Antibody substitutions against archaeal autoantigen p27

The surface this antibody Fv covers lies near the N-terminus of an archaeal Sjogren's syndrome/scleroderma autoantigen 1 (autoantigen p27). It takes in a short piece of helix, the loops that follow it, and an arginine on a nearby strand.

Target sequence: MELMRRGATLLSETCPTCGGIMLRYKGVTFCPRCSGFTSVEEVEERLRAPGDLLGDLERMIYDGLREDARALRGAKDAEARSASLRLLKEELEVLEILLRIKDRERSSGK

Starting antibody: VH: QVQLKQSGPGLVQPGGSLSITCTVSGFSLTSYGVHWVRQSPGKGLEWLGVILSGGYTLYNTPFTSRLSINKDNSKSQVFFKMNSLQSNDTAIYYCARDYGEEVGNMLYWGQGTLVTVSA VL: DIQMTQSPVILSVSPGERVSFSCRASQSVLERLHWYQQRTNGSPRLLIKYADELESGIPSRFSGSGSGTDFTLSINSVESEDIADYYCQQSKLLPFTFGAGTKLELK

Modelled complex:
Amino acid sequence: MELMRRGATLLSETCPTCGGIMLRYKGVTFCPRCSGFTSVEEVEERLRAPGDLLGDLERMIYDGLREDARALRGAKDAEARSASLRLLKEELEVLEILLRIKDRERSSGK
Amino acid sequence: QVQLKQSGPGLVQPGGSLSITCTVSGFSLTSYGVHWVRQSPGKGLEWLGVILSGGYTLYNTPFTSRLSINKDNSKSQVFFKMNSLQSNDTAIYYCARDYGEEVGNMLYWGQGTLVTVSA
Amino acid sequence: DIQMTQSPVILSVSPGERVSFSCRASQSVLERLHWYQQRTNGSPRLLIKYADELESGIPSRFSGSGSGTDFTLSINSVESEDIADYYCQQSKLLPFTFGAGTKLELK
């Protein structure tokens, strides 16, 4: 529960491996028992790992898409709807670019 | 249509046990956690614990020794059992479903079960 | 445990008036603060989640604001159906805790 004091959120789903709790911190979902993480600093270090930057960016874009889709559902006039659609379009364009970069990375293989 | 229906009111002797069944419909217990909250004149609304979708339970610390929350997913039932009741346990007891993926707020509530503890 | 302090204990207003409910946490709960309405003989009803997100089906006259330790629920034009008790609840830390409530009544 120290992780919750630092801002991790408890999830309703339990760990598929050990049946324990699942937490989310800054977009990272983990089981404290299986991951071995005991502090938010360890989770933050995982977020900054160079080999996972593209994965982190992809996750952030999907989170933004969920938020903006929710806002679109709540839009009550044409102006609000247009603003939400513009944000979604920009996010999808970034996602497309990101996926193309990741595809080139895999092709390079080095 | 989501519903949580609780078993009826209880009269409990001091030192006795309380059992409440919360029967749910409109959602699966394998997809959502169910909380228990009581409301009394002395302490107001008080969170007692939660059973998570996978069956893991978390209890408010003062109740760990005398509260047990269990469920039967196939019967869509959550079982609340508390032992060693005293007069200050007189309250309305609620079961309530999680809002969604994150545990914290409660969207659908049962009708409440009035529990009276008296000699 | 995080203590939630609501003020005032009772709000008395006329129909159509704007009213605000105050909730203060003993330590930061970030935005993990939720508001419930409870009518006489009813169960709590979720109004606002995460400080400022209106729950589906709740009238738009309800709004929420705040973060950290100080939070406000507002009704911009009170209606007779709004007579109820209002509770804030934090979900940053276990145990989740509620305020003592504010009773809204009409003059």

All structures here are computed, as is every judgment that binding rises, falls or holds; none is measured. Antibody residues carry H: or L: for the heavy or light chain and are numbered sequentially along each chain, while target residues have no prefix. Each variant is built on, and compared with, the best design so far, called the incumbent.

At the outset, CDR-H3 runs along Leu10 to Ser12 and reaches Arg24. CDR-H1 and CDR-H2 also meet Ser12, with CDR-H2 extending to Thr14, Gly20 and Ile21. The light chain covers residues from Met1 to Thr9.

Can a variant with H:glycine 33 to serine and H:valine 103 to tyrosine out-bind the starting design? No, it is predicted to fall far short. In the incumbent, the backbone of H:Gly33 in CDR-H1 hydrogen-bonds to Ser12. H:Val103 in CDR-H3 pairs its backbone with that of Leu10 and rests against Leu10, Leu11 and Ser12. The variant has no reliable modelled position on the target. Both substitutions add bulk beside the same loop, so crowding is plausible, though either could be responsible.

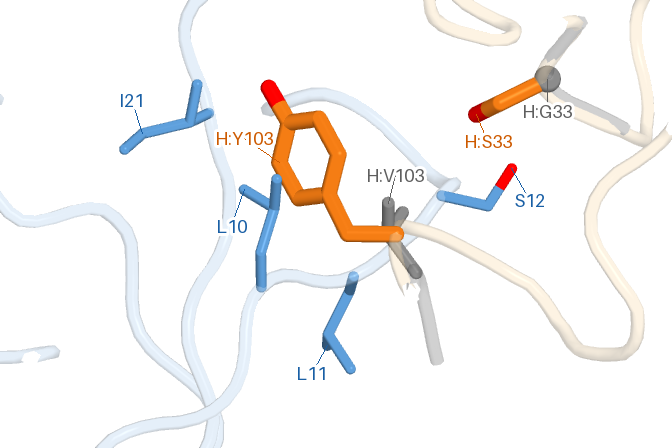
H:valine 103 to tyrosine and H:glycine 33 to serine, overlaid on the earlier design's pose near Leu10, Leu11 and Ser12, with old side chains gray, new ones orange and target residues blue. In every panel, a dashed line is a polar contact in that particular model; only those that persist from model to model count as bonds in the text.

Does binding rise after H:serine 53 to asparagine and H:aspartate 98 to tyrosine? No, predicted binding stays about flat, and the incumbent remains. In CDR-H2, H:Ser53 bonds to the backbone of Ser12, whereas H:Asn53 touches Ser12 and hydrogen-bonds to it and to Glu13. In CDR-H3, H:Tyr98 keeps the aspartate's hydrogen bond to Ser12 and also leans on it. The H:Gly54 backbone gains a bond to Thr14. These additions may simply offset the lost backbone pairing at H:53.

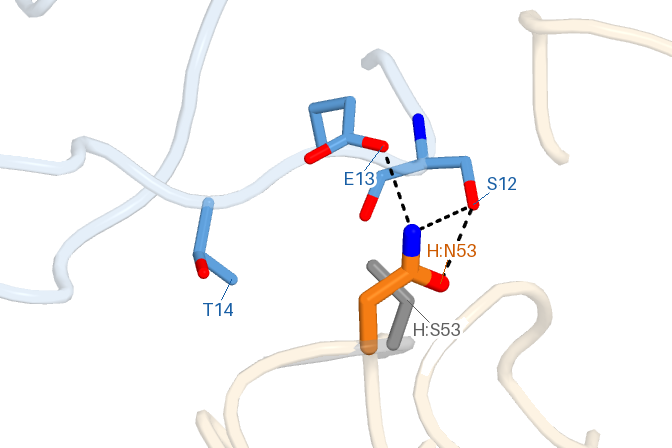
H:serine 53 to asparagine, with Ser12, Glu13 and Thr14.

How do H:glycine 33 to arginine and H:leucine 58 to phenylalanine affect the binder? The variant is predicted to underperform the incumbent by a wide margin. H:Gly33 sits against Ser12 and H:Leu58, in CDR-H2, against Leu10, but their replacements yield no trustworthy arrangement of the complex. Phenylalanine preserves hydrophobic character, while arginine puts a long, charged side chain where there was none. That makes arginine the likelier culprit, without clearing phenylalanine.

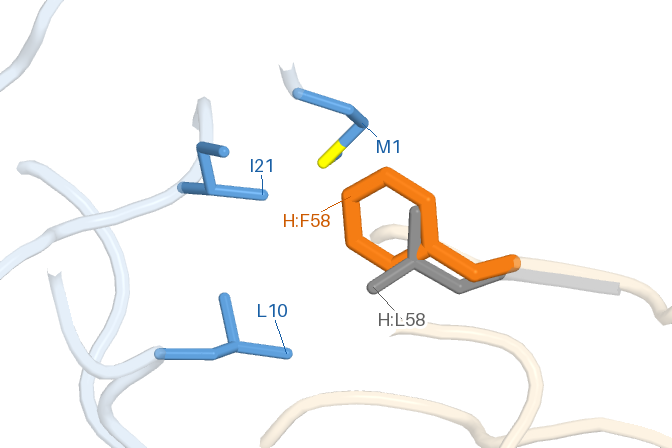
H:leucine 58 to phenylalanine, overlaid on the earlier design's pose, with Met1, Leu10 and Ile21.

Does combining H:glycine 33 to arginine with H:aspartate 98 to asparagine reduce binding? Yes, the predicted reduction is large. Both original residues hydrogen-bond to Ser12, and the variant cannot be placed with confidence. Asparagine is close to aspartate in size and can still form hydrogen bonds. Arginine has now fared badly with different partners, which suggests that H:33 lacks room for it.

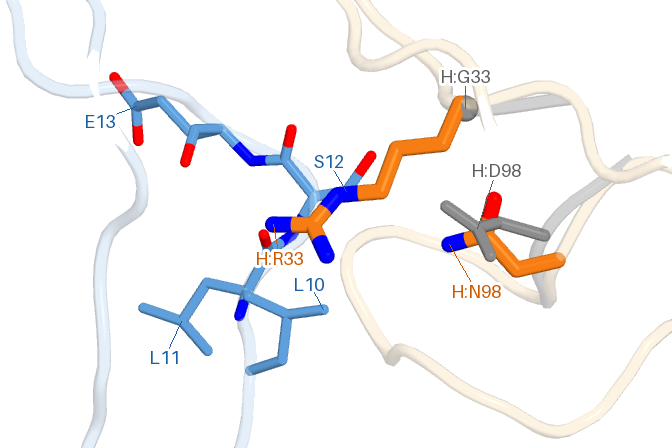
H:glycine 33 to arginine and H:aspartate 98 to asparagine, overlaid on the earlier design's pose beside Leu10 through Glu13.

If H:glutamate 101 to phenylalanine and H:valine 103 to isoleucine went into the binder, would the complex be more or less stable? Less stable, by prediction. H:Glu101 in CDR-H3 pairs with the Ser12 backbone and forms a salt bridge with Arg24, while H:Val103 lies along Leu10 to Ser12. The variant's placement is uncertain. Phenylalanine cannot supply the salt bridge, and isoleucine may overfill the valine's space, but the effects cannot be separated.

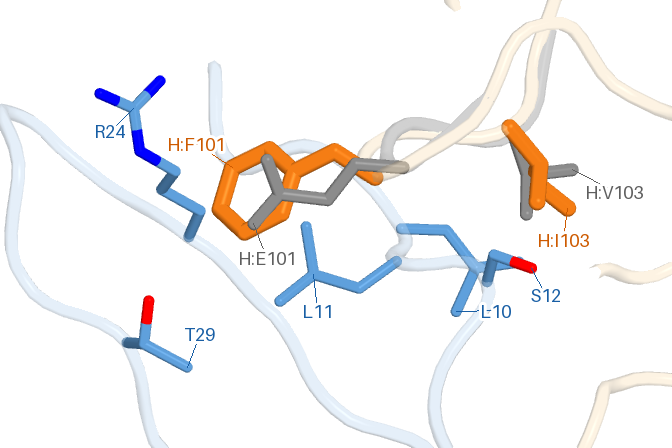
H:glutamate 101 to phenylalanine and H:valine 103 to isoleucine, with Leu10, Leu11, Ser12 and Arg24.

Can a variant with H:serine 53 to threonine and L:leucine 93 to aspartate out-bind the incumbent? Yes, it is predicted to, and it becomes the incumbent with both substitutions. H:Thr53 keeps serine's bonds to the Ser12 backbone and adds contact with Ser12 and Glu13, presumably through its extra methyl group. In CDR-L3, L:Asp93 gives up the leucine's contact with Met4 but stays against Arg5, whose charge it complements, although no salt bridge appears. H:Gly54 gains a backbone bond to Thr14, H:Glu101 bonds further to Ser12, and L:Lys92 settles against Arg5, while H:Asp98 loses its bond to Ser12. Either substitution may account for the gain.

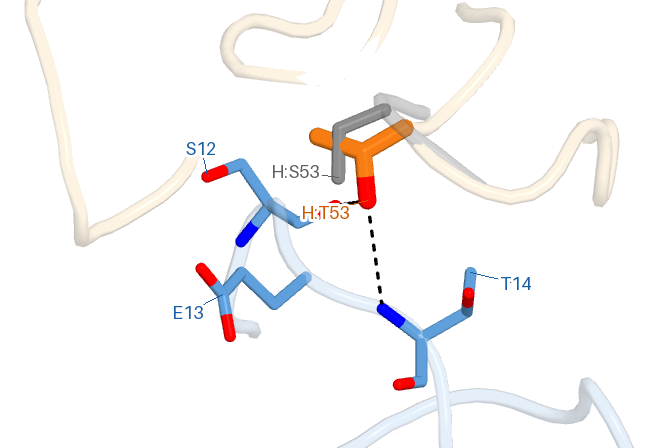
H:serine 53 to threonine, with Ser12, Glu13 and Thr14.

Does binding rise after H:glycine 54 to leucine and H:tyrosine 56 to lysine? No, it is predicted to fall. In CDR-H2, H:Leu54 retains the backbone bond to Thr14 and adds side-chain contact there. H:Tyr56 covers Gly20 and Ile21, whereas H:Lys56 reaches only Ile21, and H:Leu52 also slips off Ser12. A flat ring probably covers an exposed glycine better than a flexible, charged chain does, though losing the antibody's own glycine could also strain the loop.

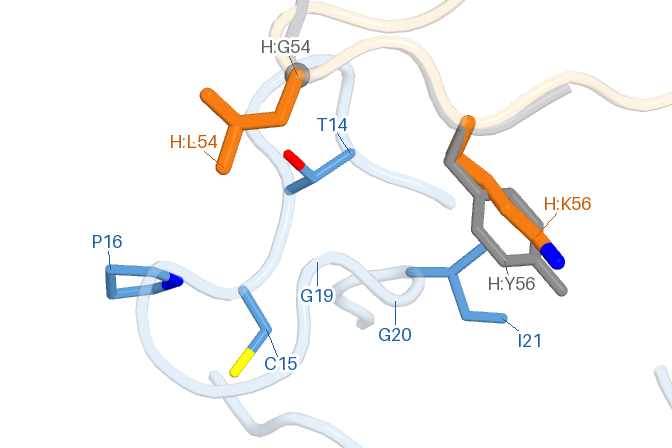
H:tyrosine 56 to lysine and H:glycine 54 to leucine, with Thr14, Gly19, Gly20 and Ile21.

How does a variant with H:leucine 52 to tyrosine and L:arginine 32 to lysine compare with the incumbent? It is predicted to do far worse. H:Leu52 in CDR-H2 nestles against Ser12 and Thr14, while L:Arg32 in CDR-L1 now only grazes Ala8 and Thr9. No dependable binding geometry emerges for the variant. Lysine conserves the charge at a lightly engaged position, so suspicion falls more on fitting a tyrosine ring into the leucine's place.

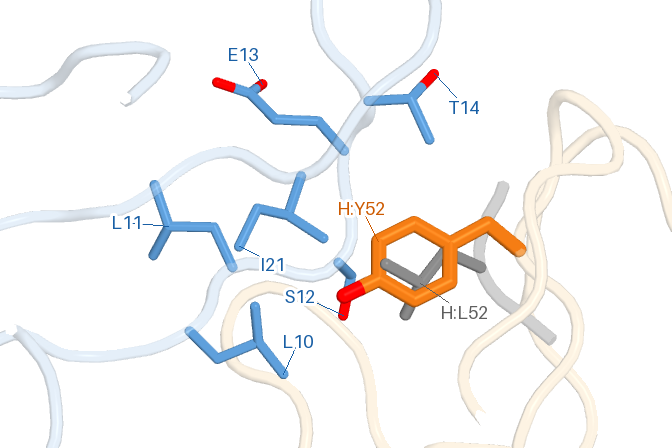
H:leucine 52 to tyrosine, with Leu10 through Thr14 and Ile21.

Do H:leucine 52 to valine and H:glutamate 102 to serine reduce binding? Yes, predicted binding drops sharply. The incumbent uses H:Leu52 against Ser12 and Thr14, and H:Glu102 in CDR-H3 against Thr9; the variant finds no convincing fit. Both replacements are shorter and may not reach their partners. Along with the tyrosine result, this hints that H:52 needs leucine's shape, although neither variant changes that position alone.

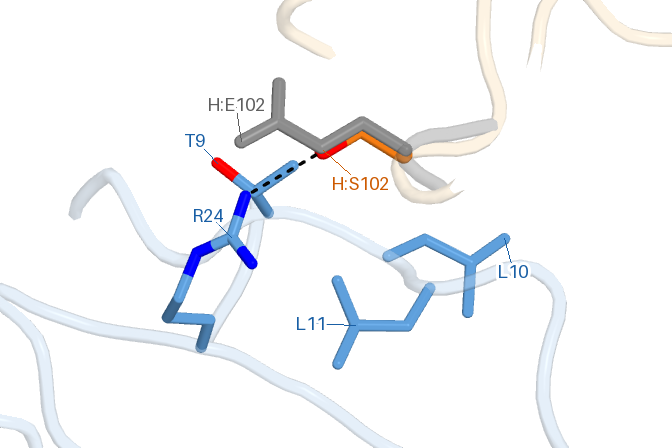
H:glutamate 102 to serine, with Thr9, Leu10, Leu11 and Arg24.

Would H:tyrosine 56 to isoleucine and H:glutamate 101 to alanine make the complex more or less stable? The prediction is less stable. H:Ile56 contacts Thr14 and Gly19 instead of the tyrosine's Gly20 and Ile21. H:Ala101 preserves backbone pairing with Ser12 but loses the additional bond to that residue and the salt bridge to Arg24. As with phenylalanine, removing the acid at H:101 accompanies a decline, though the shift at H:56 may contribute too.

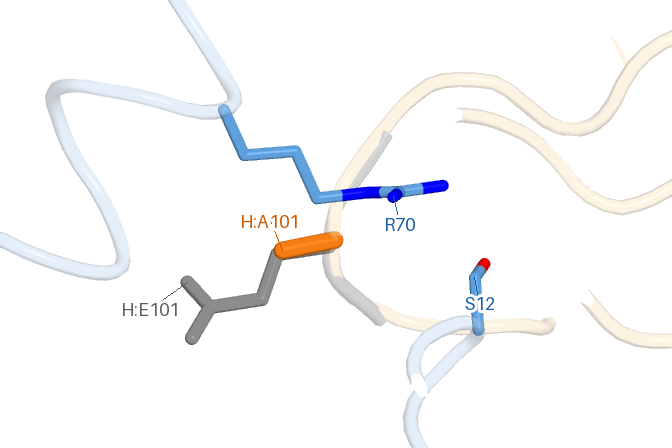
H:glutamate 101 to alanine, with the old binder overlaid on the new pose and Ser12 and Arg70 drawn.

Can a variant with H:tyrosine 56 to asparagine and L:aspartate 93 to glutamine out-bind the incumbent? No, it is predicted to fall short. H:Asn56 hydrogen-bonds to the Gly19 backbone but leaves Gly20 and Ile21 uncovered. L:Gln93 still lies against Arg5, now without a complementary charge. The new hydrogen bond apparently does not make up for losing the ring, the charge or both.

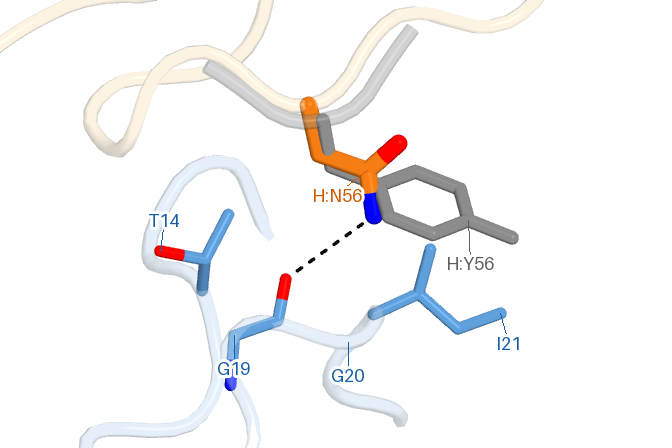
H:tyrosine 56 to asparagine, with Thr14, Gly19, Gly20 and Ile21.

Does binding rise after L:arginine 32 to lysine and L:lysine 92 to isoleucine? Yes, it rises in the prediction, and both substitutions pass into the new incumbent. Where arginine made only glancing contact, L:Lys32 hydrogen-bonds to Thr9 and the backbones of Gly7 and Ala8. In CDR-L3, L:Ile92 gives up lysine's bond to the Arg5 backbone but lies against both Met4 and Arg5. Arg5 also gains a hydrogen bond from L:Gln27 and a salt bridge with L:Asp93, perhaps helped by the removal of a neighbouring positive charge. Credit cannot be divided, but the tolerance of L:Lys32 here points further to H:Tyr52 as the earlier problem.

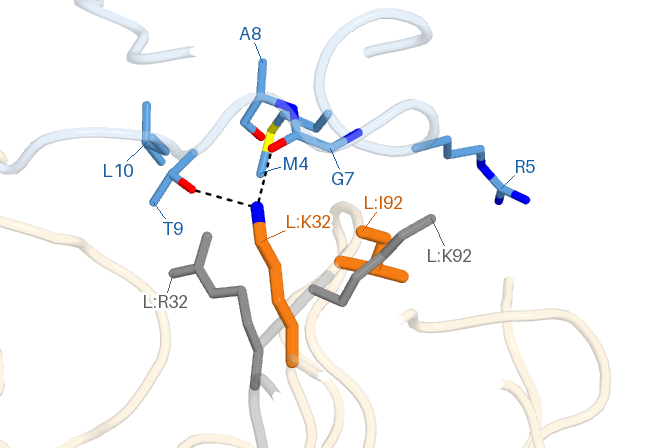
L:arginine 32 to lysine and L:lysine 92 to isoleucine, with Met4, Arg5 and Gly7 through Leu10.

How do H:tyrosine 56 to isoleucine and L:lysine 32 to threonine affect the binder? The variant is predicted to trail the incumbent badly. H:Ile56 only brushes Thr14 and Gly19 to Ile21, in place of the tyrosine's firm contact. L:Thr32, probably too short to bond to Gly7, Ala8 and Thr9, makes no lasting contact with the target. The loosening spreads: H:Leu52 leaves Ser12, H:Leu58 leaves Leu10, and L:Gln27 loses its bond to Arg5.

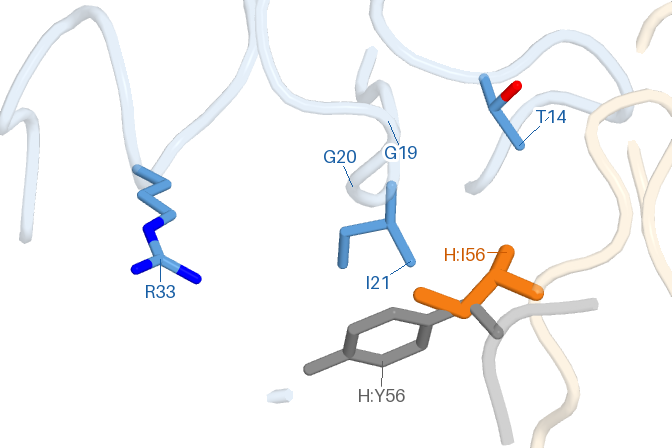
H:tyrosine 56 to isoleucine, with Thr14, Gly19, Gly20 and Ile21.

Do H:glycine 33 to alanine and H:glutamate 101 to aspartate reduce binding? No, they are predicted to increase it, and the incumbent takes on both. H:Gly33 has only faint contact with Ser12 by this stage, whereas H:Ala33 sits against it. H:Asp101 retains glutamate's bonds to Ser12 and its salt bridge to Arg24, and H:Glu102 regains a salt bridge to Arg24 as well. A methyl group may fill a gap too small for arginine, and the shorter acid may leave its neighbour room, but neither effect is isolated.

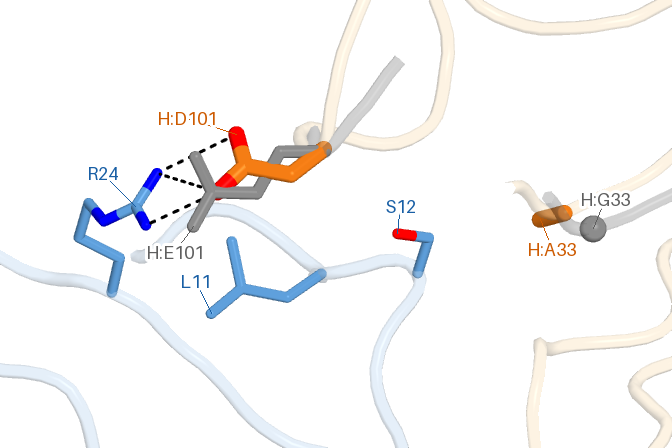
H:glutamate 101 to aspartate and H:glycine 33 to alanine, with Leu11, Ser12 and Arg24.

With H:valine 103 to tyrosine and L:leucine 94 to tryptophan, would the complex be more or less stable? Much less stable, according to the prediction. H:Val103 fits along Leu10 to Ser12, and L:Leu94 in CDR-L3 touches Met4. With large rings at both sites, no binding arrangement is well supported. Tyrosine at H:103 again accompanies a steep decline, suggesting a tight space, though tryptophan may add its own penalty.

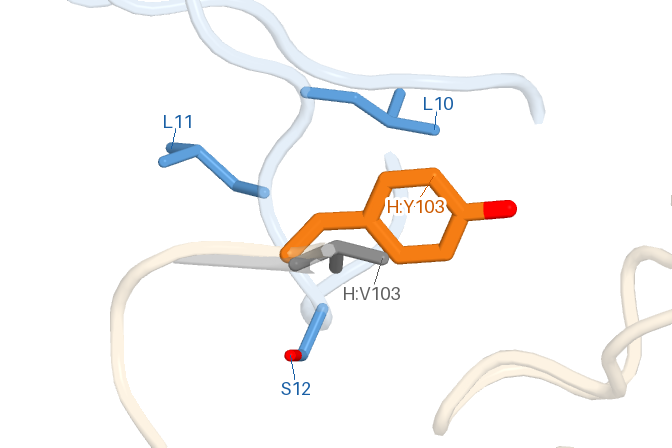
H:valine 103 to tyrosine, with Leu10, Leu11 and Ser12.

The best design overall carries H:Ala33, H:Thr53, H:Asp101, L:Lys32, L:Ile92 and L:Asp93. It is predicted to bind far better than the starting antibody, with a confidently modelled interface.

Final antibody: VH: QVQLKQSGPGLVQPGGSLSITCTVSGFSLTSYAVHWVRQSPGKGLEWLGVILTGGYTLYNTPFTSRLSINKDNSKSQVFFKMNSLQSNDTAIYYCARDYGDEVGNMLYWGQGTLVTVSA VL: DIQMTQSPVILSVSPGERVSFSCRASQSVLEKLHWYQQRTNGSPRLLIKYADELESGIPSRFSGSGSGTDFTLSINSVESEDIADYYCQQSIDLPFTFGAGTKLELK

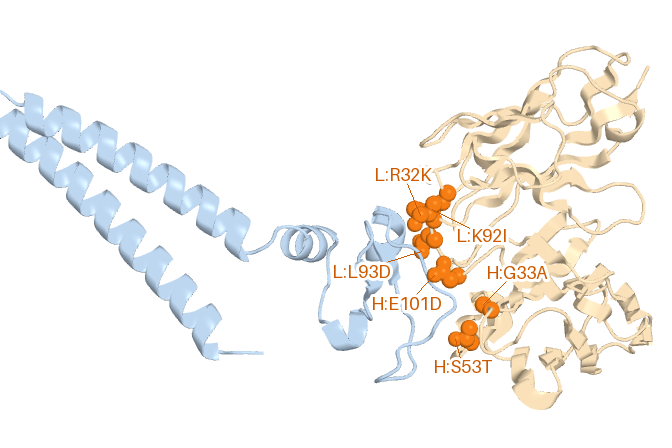
The whole final complex, with the target pale blue, the binder pale orange and side chains that differ from the start as orange spheres.

The predictions favor a close fit around Leu10 to Thr14, centred on Ser12. Backbone hydrogen bonds from H:53, H:54, H:101 and H:103 hold this loop, supported by modest side chains: alanine at H:33, threonine at H:53, valine at H:103 and leucines at H:52 and H:58. Around this centre they favor tyrosine at H:56 over Gly20 and Ile21, acids at H:101 and H:102 for Arg24, and lysine at L:32 for Gly7 to Thr9. At the helix, they favor aliphatic residues at L:92 and L:94 against Met4, with aspartate at L:93 for Arg5.

Because substitutions come in pairs, each preference is an inference. On that basis, the changes to avoid are arginine at H:33, larger residues at H:103, resizing H:Leu52, removing the acid at H:101, replacing the H:56 ring with a nonaromatic side chain, and shortening L:32 to threonine.